# Editing a nanobody against ribosome-binding factor A

The target is ribosome-binding factor A from Hydrogenothermaceae.

Target sequence: MREKSHRMEKVNSMLKKELSEIISEEIALSKDNFITVSFVDTTADLSEAQVFISALKDEEEILEVLNKQSGHIRYVLGKRIRIKKTPKLLFKKDIFELNISL

Starting nanobody sequence: QVQLVESGGGSVQAGGSLRLSCAASGSISRFYVMAWFRQAPGKGREGVAVIANKTYYADAVKGRFTISQDNAKNTLYLQMNSLKPEDTAMYYCAAAATILLVSQTFDPDEYDYWGQGTQVTVSS

This is the structural model for those sequences.
């Protein structure tokens, strides 16, 4: 089933947009690098969100920093969104993006 | 391994301009973040300007100072315009070989490499 929950699709889409903006504003990358947020998978109770990312380079180091600083990123996210609860964030490597890009 | 050497400091009257340079002995393209810090007598080091994929400035210098880099020359610059007596300090070039949050870029403890400093003195 490609579309199971319209509400959760809207939440995931909003979080993807906001997290993409937050990461671009909060992480000091080298000039020619960038981070892509591929998709977000949020639990229905809004307690947790898995955030799948890729980067042009330094992907492991970026994941370490994002997860180490996930509390700070969550705090910034909470100031930007208008939903009942700001989920805890877990950043993961997007293996689907890697496979598609080949 | 990498050495950073500042130059371009000196004495200038208020309203004047100076351009600081920071020459690196190795390739600066491998650093994630470079920055200028300053330290007035009896005070801690404070961040002035930061360059990474974007540039960031302390509020006190915003609109007056411009950070830039030339990777081909392995050199970091700070153009300082409209100088004020409160800009008087020892200015340091710094570099981080690790990824930082933007909020961490003004924390001197997050930087791995430092120059010896160049003095800027602004008289009224």
């Amino acid at each position: 089933m490609r579309e199971k929950s319209h509400r959760m699709e809207k939440v995931n889409s909003m979080l993807k947009k906001e997290l993409s903006e937050i990461i671009s504003e909060e992480i000091a990358l080298s000039k020619d690098n960038f981070i892509t947020v591929s998709f977000v998978d949020t639990t229905a109770d809004l307690s947790e969100a898995q955030v799948f990312i890729s980067a042009l380079k330094d992907e492991e180091e970026i994941l370490e920093v994002l997860n180490k600083q996930s509390g700070h990123i969550r705090y910034v996210l909470g100031k930007r969104i208008r939903i009942k609860k700001t989920p805890k964030l877990l950043f993961k490597k997007d293996i689907f993006e890697l496979n598609i890009s080949l | 391994q990498v050495q950073l050497v500042e130059s371009g400091g000196g004495s200038v009257q208020a309203g004047g301009s100076l351009r600081l340079s920071c020459a690196a002995s190795g390739s600066i393209s491998r650093f994630y973040v470079m920055a200028w810090f300053r330290q007035a007598p009896g005070k801690g080091r404070e961040g002035v300007a930061v360059i990474a994929n974007k540039t960031y400035y302390a509020d006190a210098v915003k609109g007056r100072f411009t950070i830039s880099q030339d990777n081909a020359k392995n050199t970091l610059y700070l153009q300082m315009n409209s100088l004020k007596p409160e800009d008087t300090a020892m200015y340091y070039c710094a570099a981080a070989a690790t990824i930082l949050l933007v909020s961490q870029t003004f924390d001197p403890d997050e930087y791995d490499y430092w120059g010896q400093g160049t003095q800027v003195t602004v008289s009224s």

All structures and binding outcomes described here are computed predictions, and none has been measured.

## 1. Position 101

The first candidate has aspartate in place of the nanobody's Leu101 (numbering runs sequentially along each chain), and the edit is predicted to be harmful. Leu101, in the CDR3 loop, rests against the target's Gln69, whereas the aspartate version cannot be placed reliably on the target. Trading a nonpolar side chain for a short, charged one may undo that packing. The starting design remains the parent sequence.

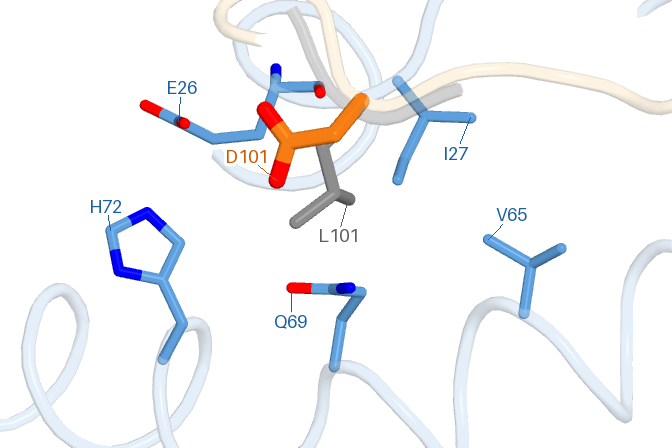
Aspartate (orange) in place of Leu101 (gray), with target residues Glu26, Ile27, Val65, Gln69 and His72 in blue. Each close-up shows one of several predicted models, with close polar atoms joined by dashes; a bond that most other predictions lack is treated as absent in the text.

## 2. Positions 53 and 54

With tyrosine in place of Asn53 and histidine in place of Lys54, the predicted effect is negative. In the parent's CDR2 loop, Asn53 lies against the target's Leu29 and hydrogen-bonds to its backbone, while Lys54 bonds to the backbone of target Ser24. The candidate has no dependable bound structure. Rings may fit these polar contacts poorly, but neither edit can be blamed individually, and both are dropped.

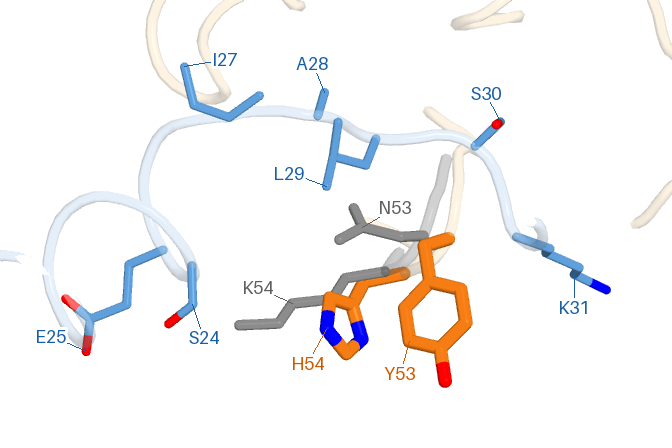
Tyrosine in place of Asn53 and histidine in place of Lys54, with target residues including Ser24, Ala28, Leu29 and Ser30.

## 3. Positions 101 and 102

Phenylalanine in place of Leu101, together with proline in place of Val102, is expected to hurt. The parent's Leu101 meets target Gln69, and Val102 both touches target Glu26 and pairs with it backbone to backbone. How the candidate would sit is uncertain. Proline lacks an amide hydrogen and restricts the chain, so it could disrupt that pairing, although the bulkier phenylalanine may also contribute. Neither edit is kept.

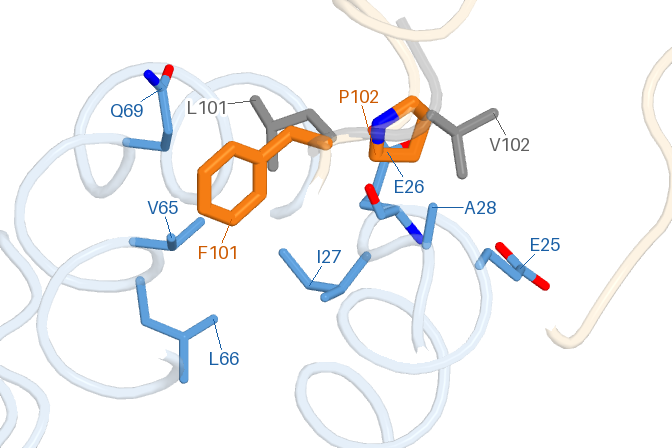
Phenylalanine in place of Leu101 and proline in place of Val102, overlaid on the parent's pose near target Glu26, Ile27, Val65 and Gln69.

## 4. Position 104

Methionine in place of Gln104 is predicted to be harmful. This CDR3 glutamine has no consistent contact with the target, yet the candidate lacks a convincing bound arrangement. The contacts do not explain the result, and glutamine stays.

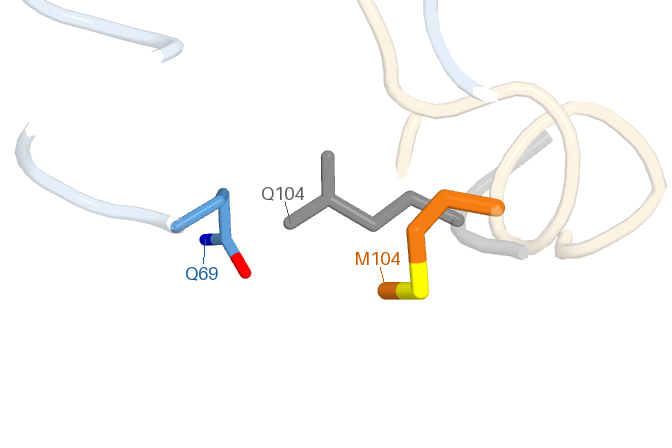
Methionine in place of Gln104, shown with the target's Gln69.

## 5. Position 102

Aspartate in place of Val102 has a negative predicted effect. Valine sits against the target's Glu26, while the contacts of aspartate cannot be assigned with confidence. A plausible cause is that a negative charge is unwelcome beside target Glu25 and Glu26. The parent sequence is unchanged.

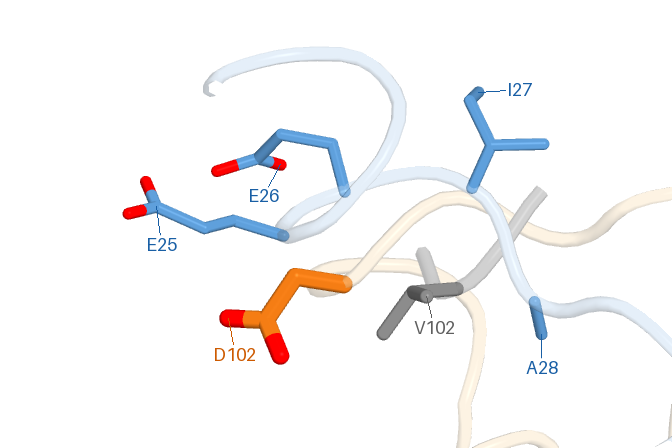
Aspartate in place of Val102, beside target Glu25, Glu26, Ile27 and Ala28.

## 6. Positions 52 and 102

This candidate carries tryptophan in place of Ala52 and tyrosine in place of Val102, a combination expected to hurt. In the parent, these compact residues touch the target's Ala28 and Glu26, respectively. No trustworthy complex emerges with the aromatic pair. Large rings may crowd a region where the two backbones approach closely, though either edit could be responsible, and both are discarded.

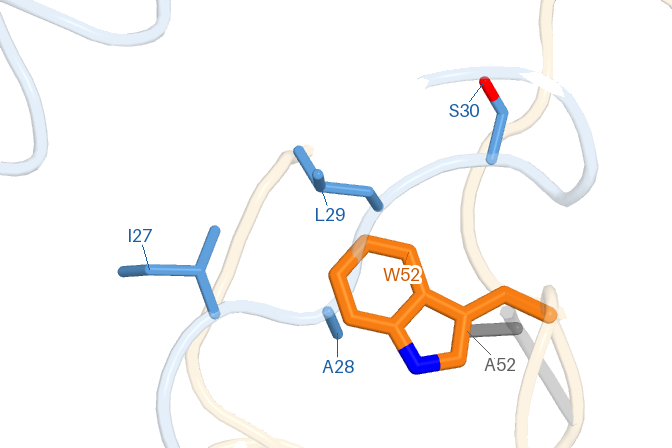
Tryptophan in place of Ala52, superimposed on the parent's pose with target Ile27, Ala28, Leu29 and Ser30.

## 7. Position 102

Isoleucine in place of Val102 is predicted to be harmful. Valine's fit against target Glu26 gives way to an uncertain placement of the nanobody. Isoleucine keeps the branched, nonpolar character and adds just one carbon, so the position may be sensitive to shape, although no specific clash can be identified. Valine is retained.

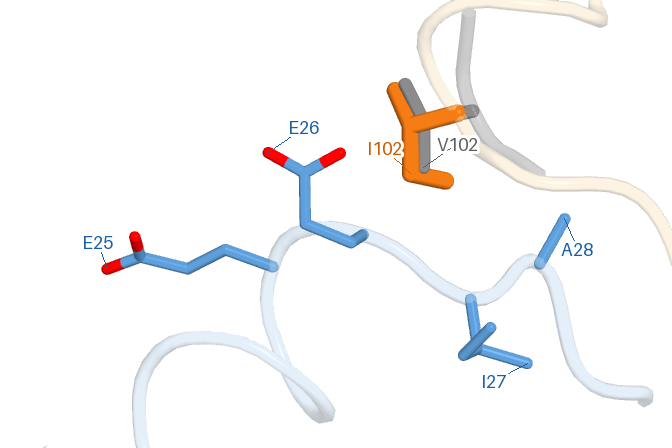
Isoleucine in place of Val102, alongside the target stretch from Glu25 to Ala28.

## 8. Position 97

Lysine in place of Ala97 is predicted to be helpful. Neither residue, near the start of CDR3, keeps up any contact with the target, so direct interactions offer no explanation. Lysine might influence the loop's shape or add a distant attraction to the target's acidic residues. This candidate becomes the parent sequence.

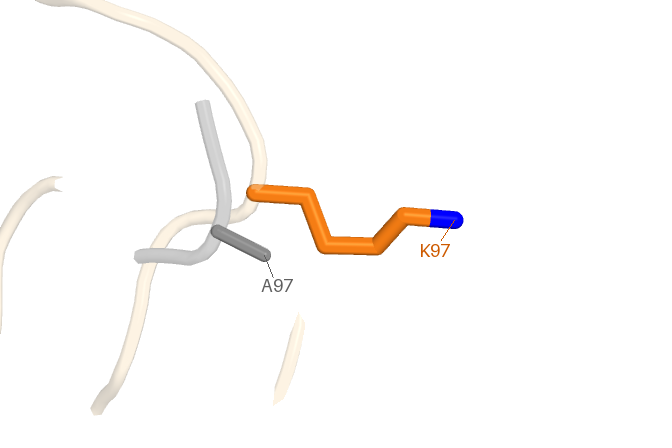
Lysine in place of Ala97, with no target residue near enough to be shown.

## 9. Positions 52 and 105

With glycine in place of Ala52 and isoleucine in place of Thr105, the modelled interface improves greatly. Ala52 rests on the target's Ala28, whereas glycine only grazes target Leu29, Ser30 and Lys31. Position 105 brushes target Ala28 both before and after. Elsewhere, the nanobody's Val102 gains contact with target Glu25.

These are modest changes for so large an effect, which may reflect a subtle resettling of the loops. This candidate alone cannot apportion the credit. Both edits join Lys97 in the parent sequence.

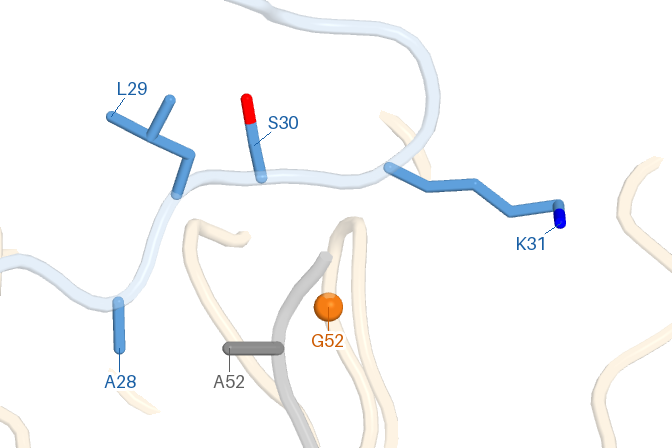
Glycine in place of Ala52, near target Ala28, Leu29, Ser30 and Lys31.

## 10. Position 32

Lysine in place of Tyr32 is expected to help. The tyrosine, in the CDR1 loop, leans on the target's Asp58. Lysine preserves that contact and adds salt bridges to target Asp58 and Glu61, while the nanobody's Ile99 gains a backbone hydrogen bond to Glu61. A flexible, positively charged side chain appears to suit this acidic patch better than a neutral ring. Lys32 is carried forward.

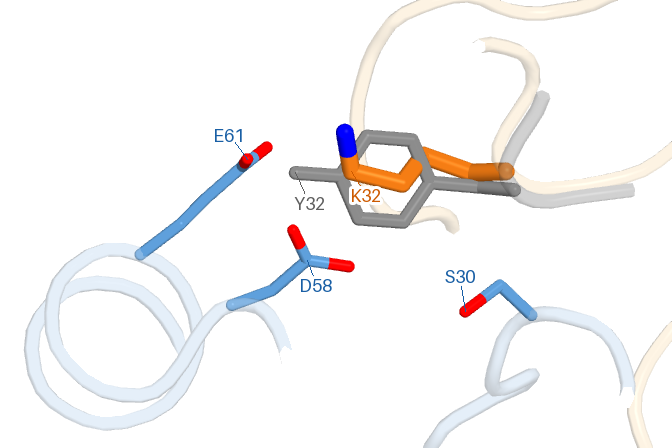
Lysine in place of Tyr32, with target Ser30, Asp58 and Glu61.

## 11. Positions 32 and 100

With leucine in place of Lys32 and valine in place of Leu100, the modelled interface deteriorates sharply. Leu32 merely skims the target's Ser30, and the salt bridges to Asp58 and Glu61 disappear. The nanobody's Ile99 also loses its hold on Glu61, and Asn53 loses a hydrogen bond to the backbone of target Asn33.

Val100 keeps the backbone bond that leucine makes with target Ala28. The lost charge at position 32 is therefore the likelier cause, though the edits are not tested separately. Neither is adopted.

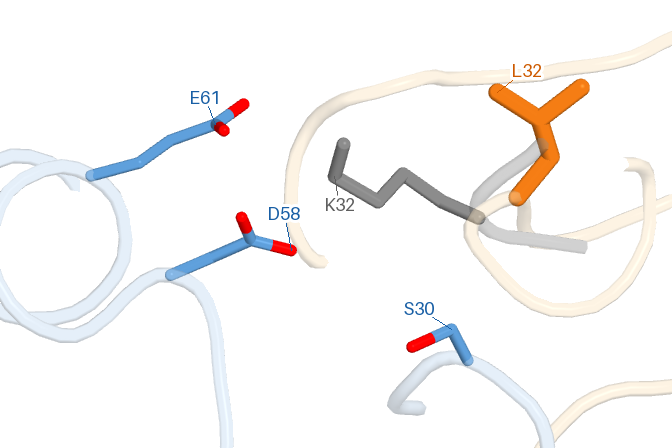
Leucine in place of Lys32, with target Ser30, Asp58 and Glu61.

## 12. Position 52

Alanine in place of Gly52 is predicted to be harmless, leaving the candidate about level with its parent. Alanine regains its contact with target Ala28, while the nanobody's Val33 loses its own. Asn53 exchanges hydrogen bonds to the backbones of target Ser30 and Asn33 for bonding to that of Leu29. The nanobody's Lys32 and Ile99 pick up contacts with target Ser30 and Leu29, respectively.

These shifts seem to balance out. Since glycine is dispensable here, Ile105 may account for much of the gain in candidate 9, although position 32 has changed in the meantime. The parent sequence keeps Gly52.

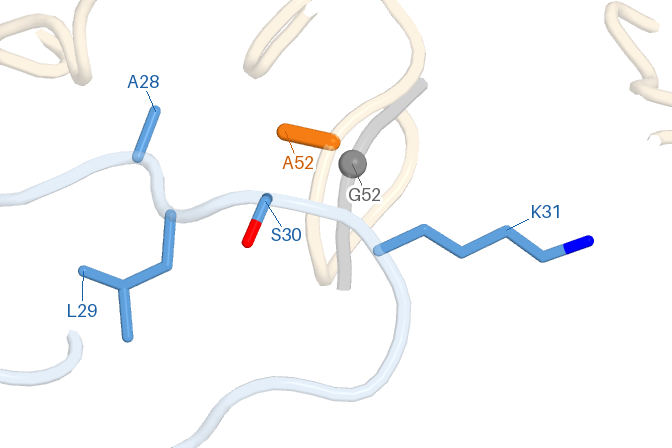
Alanine in place of Gly52, beside the target loop from Ala28 to Lys31.

## 13. Position 101

For serine in place of Leu101, the predicted effect is negative. Leucine's packing against target Gln69 is reduced to glancing contacts with Glu26, Ile27, Ala28 and Gln69. The nanobody's Tyr56 gains contact with target Ala28, but Val102 loses it, and Lys32 loses its salt bridge to target Glu61. As with aspartate earlier, a short polar side chain seems unable to replace leucine's nonpolar bulk. Leucine stays.

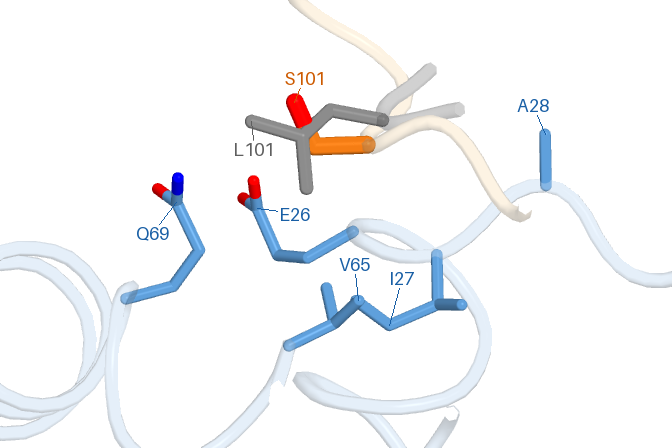
Serine in place of Leu101, among target Glu26, Ile27, Ala28, Val65 and Gln69.

## 14. Position 99

Tyrosine in place of Ile99 is expected to hurt. Isoleucine nestles against Glu61, Ile62 and Val65 on a target helix. Tyrosine still touches Glu61 and Ile62, reaches target Leu29, Ser30 and Asp58, and hydrogen-bonds to Ser30, Asn33 and Asp58. However, it gives up Val65 and the backbone bond to Glu61, and the nanobody's Lys32 no longer lies against Asp58.

New hydrogen bonds need not be a net gain, because polar groups must shed water to form them. Isoleucine's fit to the helix is probably worth more, and it is retained.

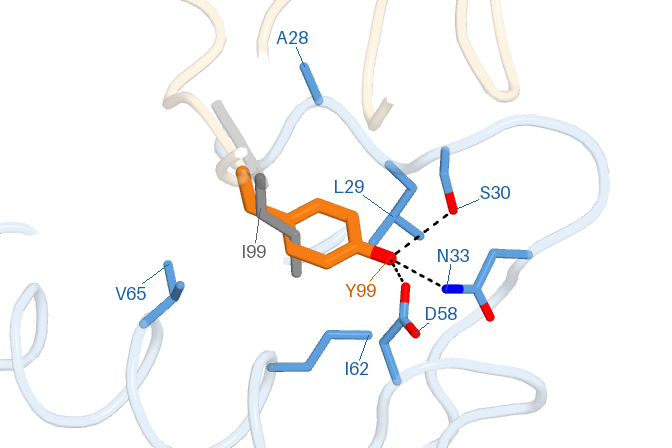
Tyrosine in place of Ile99, with target residues including Leu29, Ser30, Asn33, Asp58, Ile62 and Val65.

## 15. Positions 100 and 102

When the nanobody has aspartate in place of Leu100 and isoleucine in place of Val102, the modelled interface deteriorates. Asp100 keeps the backbone bond to target Ala28 and adds contact with target Val65 and Gln69, a hydrogen bond to Gln69 and a salt bridge to Lys68. Ile102 reproduces valine's contacts, and Leu101 reaches target His72.

Farther away, the nanobody's Lys32 shifts toward target Ala28 and Leu29, losing its packing and salt bridge with Asp58, and Val33 parts from Ala28. Those losses may outweigh the local gains. Isoleucine alone is also unfavorable in candidate 7, so aspartate cannot be singled out. Both edits are set aside.

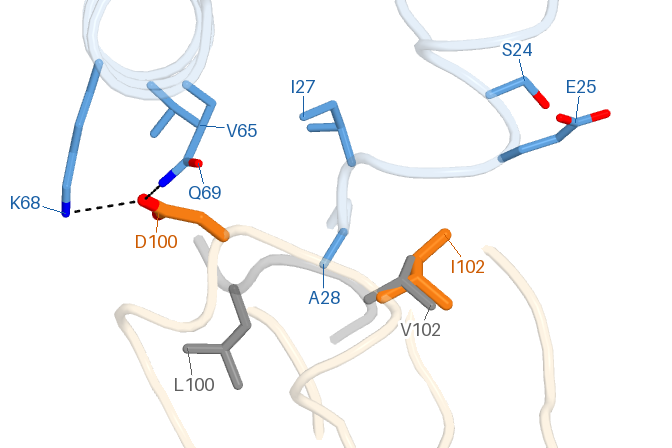
Aspartate in place of Leu100 and isoleucine in place of Val102, with target residues including Glu25, Ala28, Val65, Lys68 and Gln69.

## 16. Position 52

Aspartate in place of Gly52 is predicted to be very harmful. Glycine lies just within reach of target Leu29, Ser30 and Lys31, and with aspartate no reliable binding arrangement is found. Given that glycine and alanine perform alike, this spot probably has little room for a larger, charged group. Glycine remains.

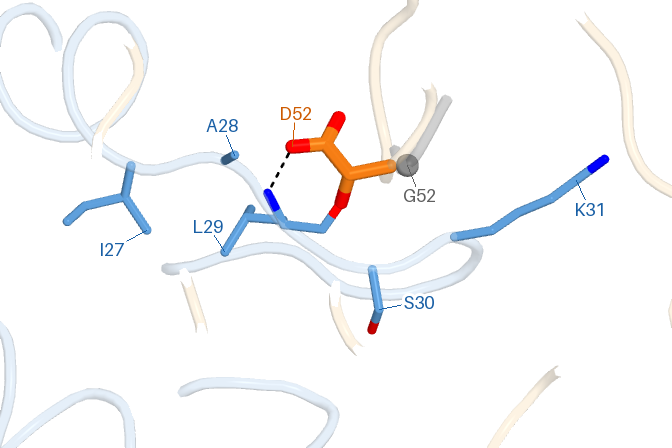
Aspartate in place of Gly52, next to the target loop from Ile27 to Lys31.

## 17. Position 98

Glutamate in place of Thr98 has an essentially neutral predicted effect. Threonine makes only faint contact with the target's Glu61, and glutamate has no lasting contact at all. This CDR3 side chain appears to contribute little, and the parent sequence keeps threonine.

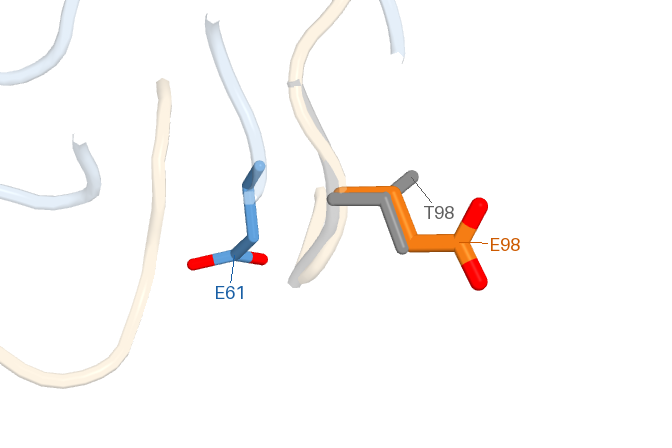
Glutamate in place of Thr98, shown with the target's Glu61.

## The resulting design and what the target favors

The best design overall is candidate 10, which is predicted to be a large improvement on the start. It has lysine in place of Tyr32, glycine in place of Ala52, lysine in place of Ala97 and isoleucine in place of Thr105, and its interface is modelled with confidence.

Final sequence: QVQLVESGGGSVQAGGSLRLSCAASGSISRFKVMAWFRQAPGKGREGVAVIGNKTYYADAVKGRFTISQDNAKNTLYLQMNSLKPEDTAMYYCAAAKTILLVSQIFDPDEYDYWGQGTQVTVSS

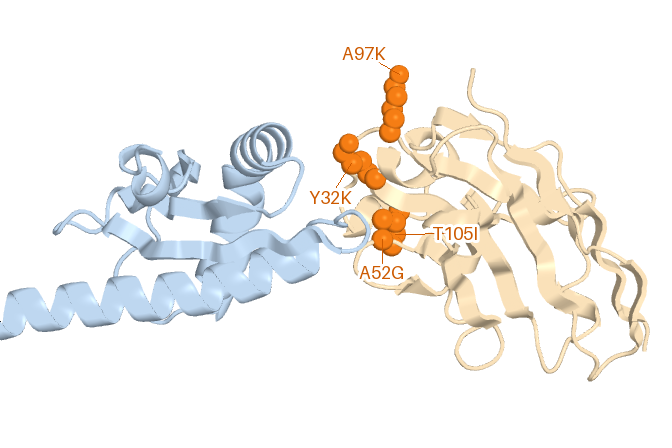
The whole final complex, with the target in pale blue, the nanobody in pale orange and the side chains that differ from the start as orange spheres.

The predictions favor a binder that follows the target's backbone from Ser24 to Ser30. The nanobody's Val102, Leu100 and Asn53 pair through their own backbones with target Glu26, Ala28 and the Leu29–Ser30 segment, respectively, while Lys54 bonds to the backbone of Ser24. Compact side chains suit this close approach, with valine preferred at position 102 and glycine or alanine at 52.

Beside that stretch, the models favor nonpolar side chains against the target helix: isoleucine at 99 for Glu61, Ile62 and Val65, and leucine at 101 for Gln69. They also favor a positive charge at 32, where lysine bridges target Asp58 and Glu61. Lys97 and Ile105 are worth keeping, although contacts do not explain their value and the evidence for Ile105 is indirect.

The predictions argue against aspartate at 52, 101 or 102, serine at 101, tyrosine at 99, isoleucine at 102 and methionine at 104. Aromatic residues in CDR2 and proline at 102 are also suspect, though they are tested only alongside other edits. Extra contacts at an edited position are not expected to help when they come at the cost of the existing hold on the acidic patch.